Antibody variants against a bacterial nucleotidyltransferase domain protein

An arginine stands at the start of a helix in our target, a bacterial nucleotidyltransferase domain protein, offering a positive charge, hydrogen-bond donors and a long flank to pack against. The binder is an antibody Fv, and residues are numbered sequentially along each chain. Every structure and binding outcome here is a computer prediction, not a measurement.

Target: MEFGLKRIDLEYIIKTIEKFPEIEKAIIFGSRAKGNYKPGSDIDIAIYGEKINFDIVSKLHSNLEEKGPMPYFFDVVDVTHINHKELKEHIERVGKIIYSRIG

Starting design: VH: EVQLVQSGAEVKKPGASVKVSCKASGYTFADYYIHWVRQAPGQGLEWIGGIYPGYGLTFYRRKFQGRVTMTADTSTSTVYMELSSLRSEDTAVYYCARDYEPEKYGFAYWGQGTLVTVSS VL: DVQVTQSPSSLSASVGDRVTITCRSSQSDGLFIGFTTQSWYLHKPGKAPQLLIYEASNRASGVPDRFSGSGSGTDFTLTISSLQPEDFATYYCQQGGLGTSTFGQGTKVEIK

Here is the predicted structure of the unmutated complex.
């Protein structure tokens, strides 16, 4: 199981992200990317795209956490528009790409 | 024992649709993907897409996006694949297949195949 | 979409021969790139395909020891150490990923 997640849960996450054309790339980071997660650890997702706004972040979060079939808490971060050097460096160091839009 | 039993052969005209069924038994239906693979005469195997019945989650090969729909009926443990706007190039044997285990890839169990013939 | 190419497209061999088939895939796009899986199948006319090797190197249940798989990344090999009469068939590699799958074009193994 990658990131301590079932194959089907990863595929659900990816399919949900795909619904948002504004999202060009997505990365899992945090404890699940580092491998030091616990069964109840949050799923930390960084998203990239010039057209991402707060509404996109909120809708993606709601689709994963509230409407989705999974028992996890999600943390969704718009990395394109955040000014947080340490977080960006963490994502670059330990993050794993899970989705990249074609075109 | 895992079994996948498909519906019988179909003959269709161009422009029509076909719906092939795949009845599963011997395992927990909701927990495994069912994939569809076809082989046209003289051609290789071609993955069409798959469905995970437990989540209702579907994936389609880009070539078929917009023409294929996969559905599952958990009450009968049956998956359906519907292919619309049929062309002569869609003449093929269509197989359903299940992965080895939920976390292991590889299509270990196959239906017997359904011949779909598209002719004018 | 991933492109998957087998080599050779066909070969002629005798019972007892060692047969090697290679499979090469292109880089994945649009889905999780770091998680891919590779399988080998045997297919005879009129029968459903049969899984031989899953996850690059594991023999499926009931598959004889003469079949082995190896490789990683984009390059994979199926080896039949001593070809038997029932092994004359078409062989397919398959590259799978999260939400996607691609078969190679096939390798026909014919009796010489």
């Amino acid at each position: 199981m990658e990131f301590g997640l079932k194959r089907i849960d990863l595929e659900y996450i990816i399919k949900t992200i795909e619904k948002f054309p504004e999202i060009e790339k997505a990365i899992i980071f945090g404890s699940r990317a580092k491998g030091n997660y616990k069964p109840g650890s949050d799923i930390d997702i960084a998203i990239y795209g010039e057209k991402i706004n707060f509404d996109i972040v909120s809708k993606l979060h709601s689709n994963l956490e509230e409407k989705g079939p999974m028992p996890y808490f999600f943390d969704v971060v718009d990395v394109t528009h955040i000014n947080h050097k340490e977080l960006k460096e963490h994502i670059e160091r330990v993050g794993k790409i899970i989705y990249s839009r074609i075109g | 024992e895992v079994q996948l039993v498909q519906s019988g052969a179909e003959v269709k005209k161009p422009g029509a649709s076909v719906k092939v069924s795949c009845k599963a038994s011997g395992y927990t239906f909701a927990d495994y993907y069912i994939h569809w693979v076809r082989q046209a005469p003289g051609q290789g195997l071609e993955w069409i897409g798959g469905i995970y019945p437990g989540y209702g989650l579907t994936f389609y090969r880009r070539k078929f996006q917009g023409r294929v729909t996969m559905t599952a009926d958990t009450s009968t443990s049956t998956v359906y694949m519907e292919l619309s706007s049929l062309r002569s190039e869609d003449t093929a044997v269509y197989y359903c297949a299940r992965d080895y285990e939920p976390e292991k890839y590889g299509f270990a169990y196959w239906g017997q195949g359904t011949l779909v013939t598209v002719s004018s | 979409d991933v492109q998957v190419t087998q080599s050779p497209s066909s070969l002629s061999a005798s019972v007892g021969d060692r047969v090697t088939i290679t499979c090469r895939s292109s880089q994945s796009d649009g889905l999780f790139i770091g998680f891919t899986t590779q399988s080998w199948y045997l297919h005879k006319p009129g029968k459903a395909p049969q899984l031989l090797i899953y996850e690059a190197s594991n023999r499926a249940s009931g598959v004889p020891d003469r079949f082995s798989g190896s490789g990683s990344g984009t390059d994979f090999t199926l080896t039949i150490s001593s070809l038997q009469p029932e092994d004359f068939a078409t062989y397919y590699c398959q590259q799978g990923g999260l939400g996607t799958s691609t078969f190679g074009q096939g390798t026909k193994v014919e009796i010489k």

Q: Light-chain I33 grazes target I97, and light-chain F35 rests on target E2. What is the net effect on binding of I33W with F35K?

A: None is predicted, so the start remains the working design. Neither new residue keeps a steady contact, but the heavy-chain K104 backbone bonds to target R7 and light-chain L31 meets target I98, perhaps compensating.

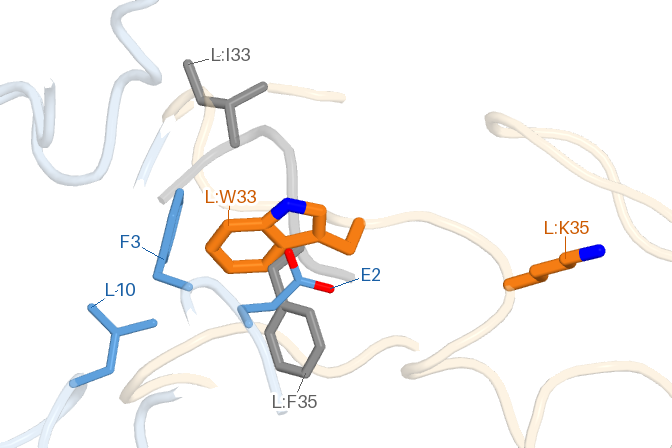
Light-chain I33W and F35K near target E2, F3 and L10, with the old binder overlaid on the new pose, old side chains gray, new ones orange and target residues blue. The close-ups each come from a single predicted structure, whose polar contacts are dashed; some don't hold up in repeat predictions, and the text doesn't count them.

Q: Heavy-chain Y52 lies against target I8, and light-chain F32 against target F3 and I97. Is the mutant with Y52F and F32Y worse at binding?

A: No, it is predicted to be comparable, and the working design stays. F52 still meets target I8, suggesting that this contact needs no hydroxyl, while Y32 only brushes target I97.

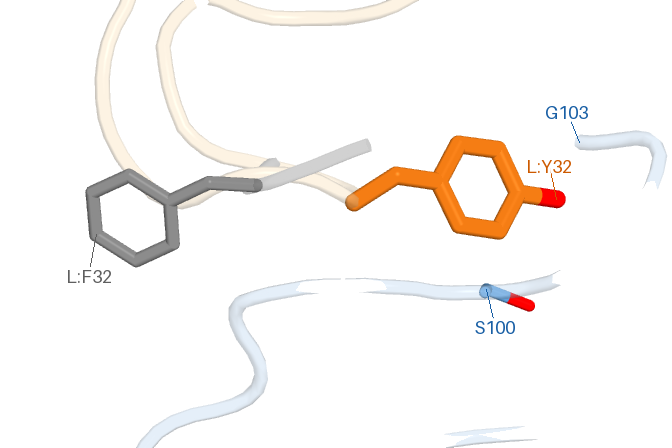
Light-chain F32Y near target S100 and G103, with the old binder overlaid.

Q: Heavy-chain Y52 touches target I8, while light-chain L31 scarcely reaches target I14 and I98. Do Y52H and L31G give the target a stronger partner?

A: Yes, a stronger one is predicted, and it becomes the working design. H52 keeps the I8 contact, and G31 has no steady partner. Target R7 loses its salt bridge to heavy-chain D99 but gains hydrogen bonds to light-chain T37 and the light-chain G97 backbone. That rearrangement may explain the gain, though neither mutation can be credited alone.

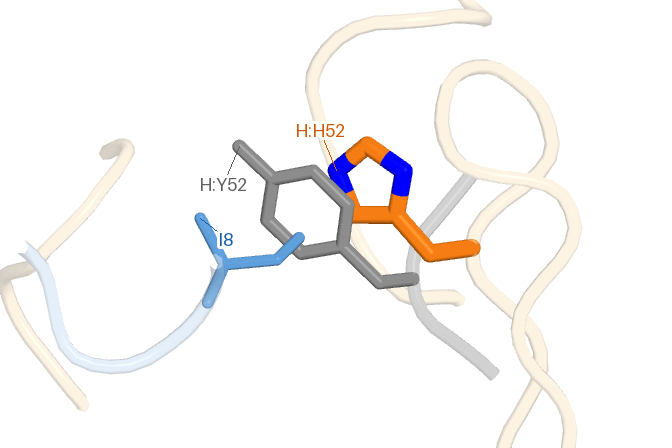
Heavy-chain Y52H beside target I8.

Q: Light-chain F35 now leans on target R7, which light-chain G96 just grazes. Are F35P and G96S likely to make the binder stickier?

A: No, it is expected to be less sticky, so neither is kept. The pose shifts, P35 meets target E2, and S96 holds nothing steadily. Target R7 returns to heavy-chain D99 and loses its new light-chain hydrogen bonds, possibly undoing the earlier gain.

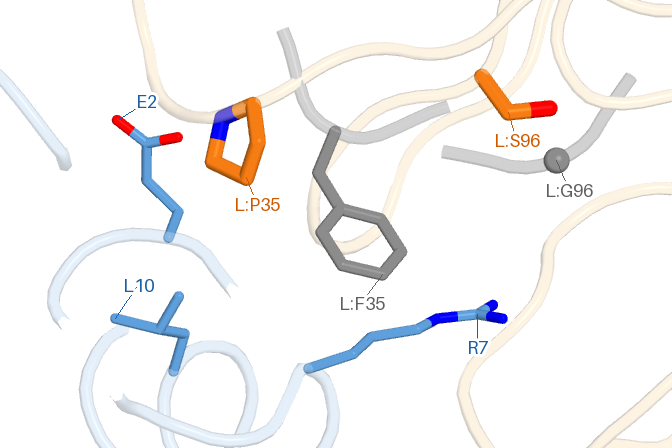
Light-chain F35P and G96S near target E2, R7 and L10.

Q: Heavy-chain H52 touches target I8, and heavy-chain L57 spans target I8, E11, Y12 and K15. Would H52Y with L57V compromise the hold?

A: Yes, the predicted hold weakens, and the mutant is dropped. Y52 still meets I8, but the pose shifts and V57 touches target Y12 and P69. Valine may be too short to cover the helix as leucine does.

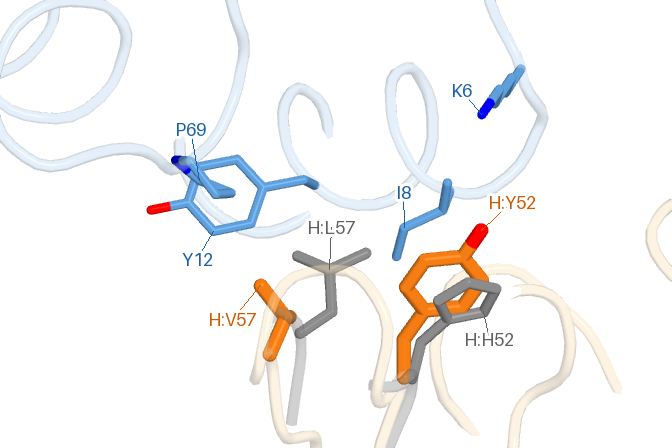
Heavy-chain H52Y and L57V near target K6, I8, Y12 and P69, with the old binder overlaid.

Q: Light-chain I33 skims target E2, and the light-chain G99 backbone bonds to target E11. Do I33T and G99K improve affinity?

A: No, predicted affinity drops, so the working design stands. T33 settles against target L10 and I98, while K99 trades the E11 bond for a salt bridge to target E18. Light-chain T37 also releases target R7. The new contacts apparently do not repay those losses.

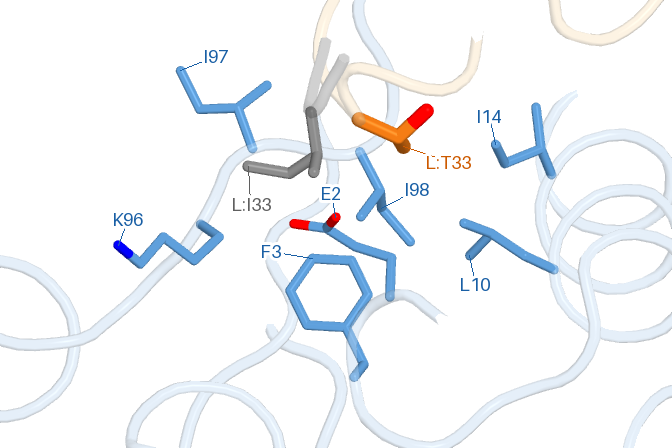
Light-chain I33T among target residues including L10, I97 and I98.

Q: Heavy-chain Y33 touches target I8 and hydrogen-bonds to target E11, while heavy-chain Y105 lies against target R7. What is the net effect of Y33F with Y105E?

A: A net loss in predicted binding, and neither is kept. E105 forms a salt bridge with R7, but F33, lacking the hydroxyl, retains only I8. Losing the E11 bond may be the cost, along with the bond from light-chain T37 to target R7.

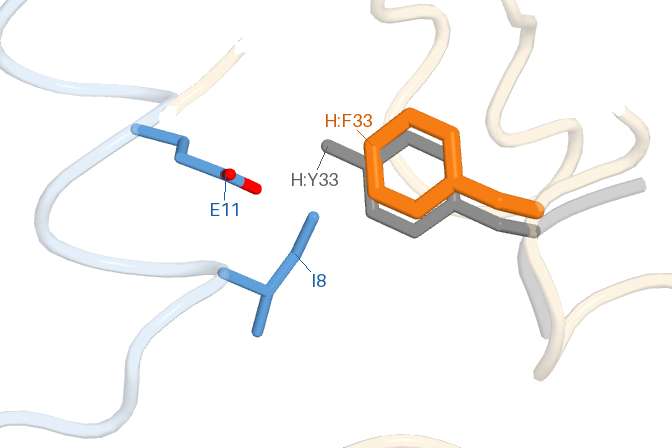
Heavy-chain Y33F beside target I8 and E11.

Q: Heavy-chain Y55 nestles against target I8, Y12 and P69 and bonds to target D9, while heavy-chain Y105 flanks target R7. Is the mutant with Y55R and Y105D worse at binding?

A: Yes, it is computed to be worse, and is set aside. Salt bridges join R55 to D9 and D105 to R7, but R55 misses Y12, D105 does not pack against R7, and the light-chain T37 bond goes again. Charge pairing seems a poor substitute for that packing.

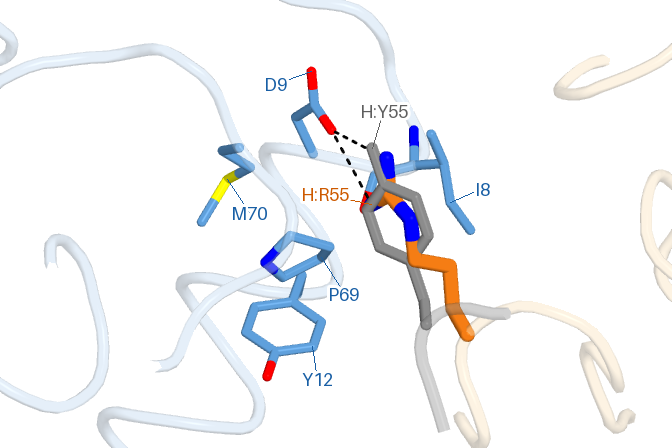
Heavy-chain Y55R with target I8, D9, Y12, P69 and M70.

Q: Heavy-chain Y105 and light-chain F35 both press against target R7. Do Y105P and F35P give the target a stronger partner?

A: Yes, the predicted partner is stronger, and both mutations join the working design. P105 stays against R7, while P35 meets target E2 and bonds to R7 through its backbone. Light-chain G31 now pairs backbones with target S100. Proline's rigidity may shape these loops favorably, but F35P also appeared in a losing mutant, so context seems to matter.

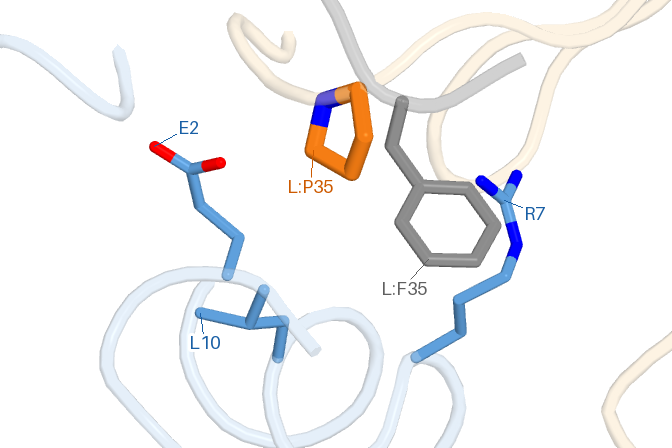
Light-chain F35P with target E2, R7 and L10.

Q: Heavy-chain E103 lies along target K6 and R7 and bonds to the backbone of target R7 and I8. Light-chain G31 pairs with target S100. Are E103Y and G31E likely to make the binder stickier?

A: No, it is predicted to be far less sticky, and both are discarded. Y103 touches K6 and I8 without the backbone bonds. E31 keeps its pairing and adds contacts, but sits near target E18. Both the lost bonds and repulsion between like charges could contribute.

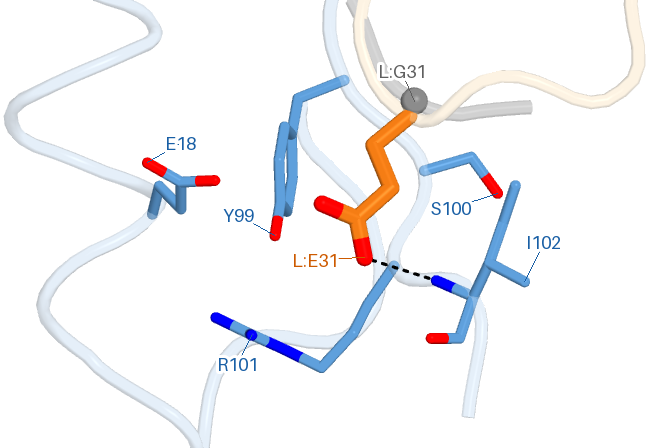
Light-chain G31E near target E18 and Y99 through I102.

Q: Light-chain G30 brushes target S100 and I102, and light-chain F32 now rests on target I14, E18 and Y99. Would G30H with F32Y compromise the hold?

A: Unlikely; the modelled hold tightens, and this becomes the working design. Y32 keeps the packing and adds a hydrogen bond to E18, while H30 remains barely in contact. The earlier mutant containing F32Y brought no gain, perhaps because the ring then sat elsewhere.

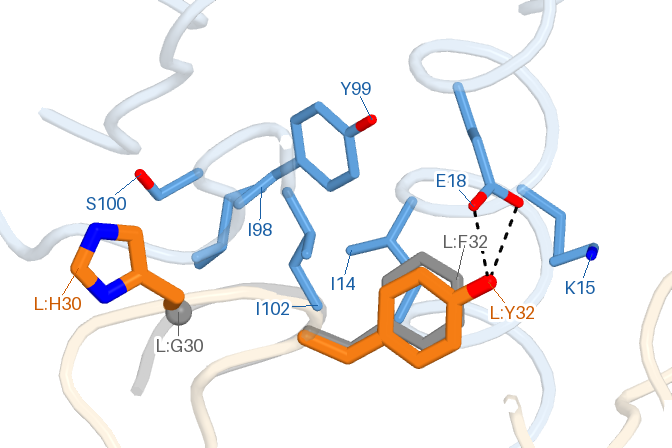
Light-chain G30H and F32Y near target I14, E18, Y99, S100 and I102.

Q: The heavy-chain T58 backbone bonds to target K15. Light-chain I33 now lies on target I97 and I98, pairing backbones with I98. Do T58Y and I33E improve affinity?

A: No, predicted affinity falls sharply, and neither is kept. Y58 preserves its bond, but E33 loses all steady contact. A carboxylate probably suits this hydrophobic stretch of strand poorly.

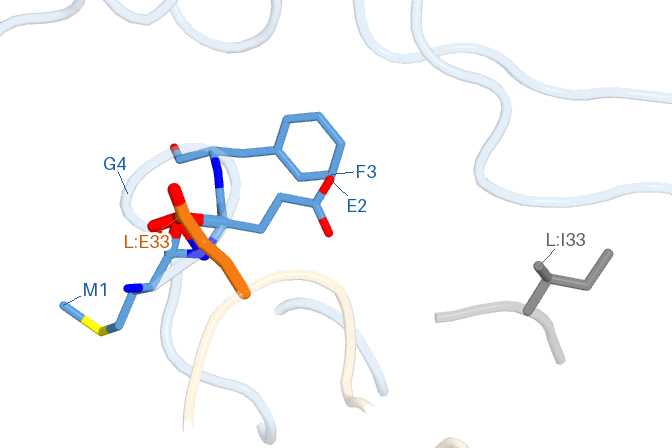
Light-chain I33E near target M1 through G4, with the old binder overlaid.

Q: Heavy-chain E103 still bonds to the backbone of target R7 and I8, and light-chain G31 to that of target S100. What is the net effect of E103I with G31N?

A: A predicted net loss, so the working design stays. N31 keeps its pairing and adds target Y99 and I102, but I103 has no steady contact, and heavy-chain P105 leaves target R7. Both replacements of E103 remove its backbone bonds, suggesting that glutamate usefully caps the start of the helix.

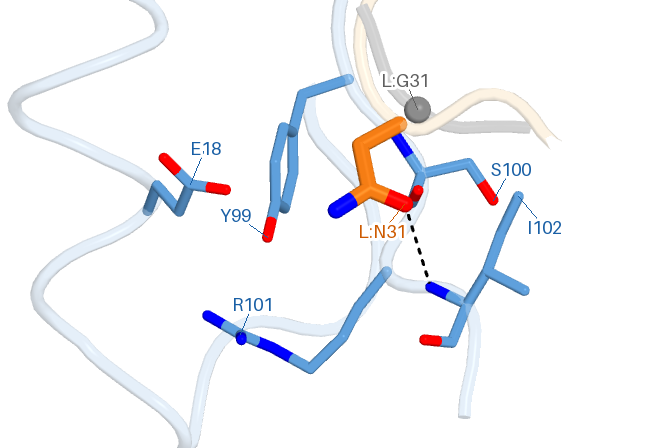
Light-chain G31N near target E18 and Y99 through I102.

Q: Light-chain H30 grazes target S100 and I102, and light-chain I33 covers target I97 and I98. Is the mutant with H30G and I33V worse at binding?

A: Yes, it is predicted to be worse, and is dropped. The contacts are essentially unchanged and do not explain why.

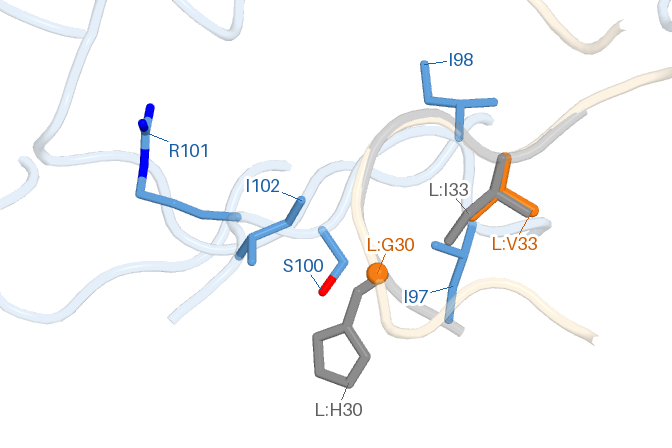
Light-chain H30G and I33V near target I97, I98, S100 and I102.

Q: Light-chain Y32 bonds to target E18, while light-chain I33 sits on target I97 and I98. Do Y32F and I33H give the target a stronger partner?

A: No, a weaker one is predicted, and neither is kept. F32 retains its packing but loses the E18 bond. H33 keeps the strand contacts and adds target Y99 and S100. The missing hydroxyl, or a polar ring against the isoleucines, may outweigh those additions.

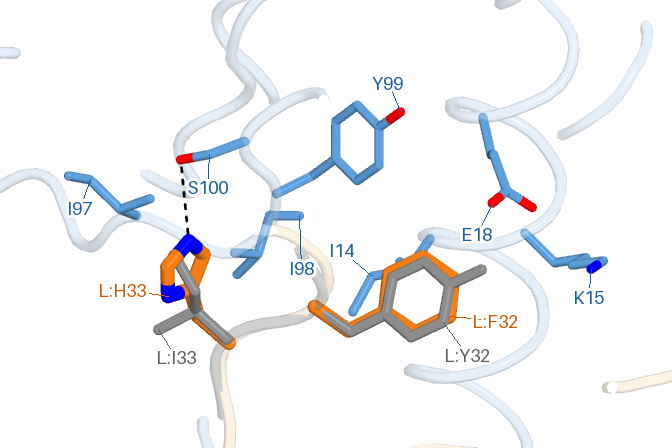
Light-chain Y32F and I33H near target I14, E18 and I97 through S100.

The best design overall carries heavy-chain Y52H and Y105P with light-chain G30H, L31G, F32Y and F35P. It is predicted to bind far better than the start, with a confidently modelled interface.

Final design: VH: EVQLVQSGAEVKKPGASVKVSCKASGYTFADYYIHWVRQAPGQGLEWIGGIHPGYGLTFYRRKFQGRVTMTADTSTSTVYMELSSLRSEDTAVYYCARDYEPEKPGFAYWGQGTLVTVSS VL: DVQVTQSPSSLSASVGDRVTITCRSSQSDHGYIGPTTQSWYLHKPGKAPQLLIYEASNRASGVPDRFSGSGSGTDFTLTISSLQPEDFATYYCQQGGLGTSTFGQGTKVEIK

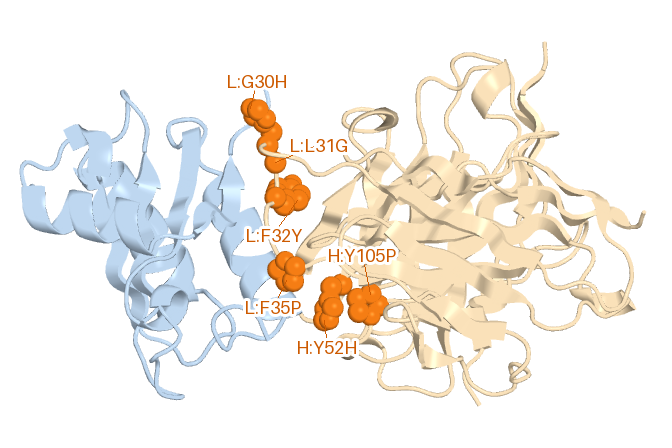
The final complex, with the target pale blue, the binder pale orange and side chains that differ from the start as orange spheres.

So what does this target want? Along its helix, the predictions favor heavy-chain tyrosines at 33 and 55, bonding to target E11 and D9, with histidine at 52, leucine at 57 and a capping glutamate at 103. Around target R7, they favor proline packing from heavy-chain 105 and backbone bonds from light-chain P35 and G97.

Toward the target's strand, they favor light-chain H30, a small G31 pairing with target S100, Y32 reaching target E18, and a hydrophobic I33 against target I97 and I98. They disfavor acids at light-chain 31 and 33, and salt bridges bought at the expense of packing or hydrogen bonds. Since the mutations come in pairs, each preference for a single position remains an inference.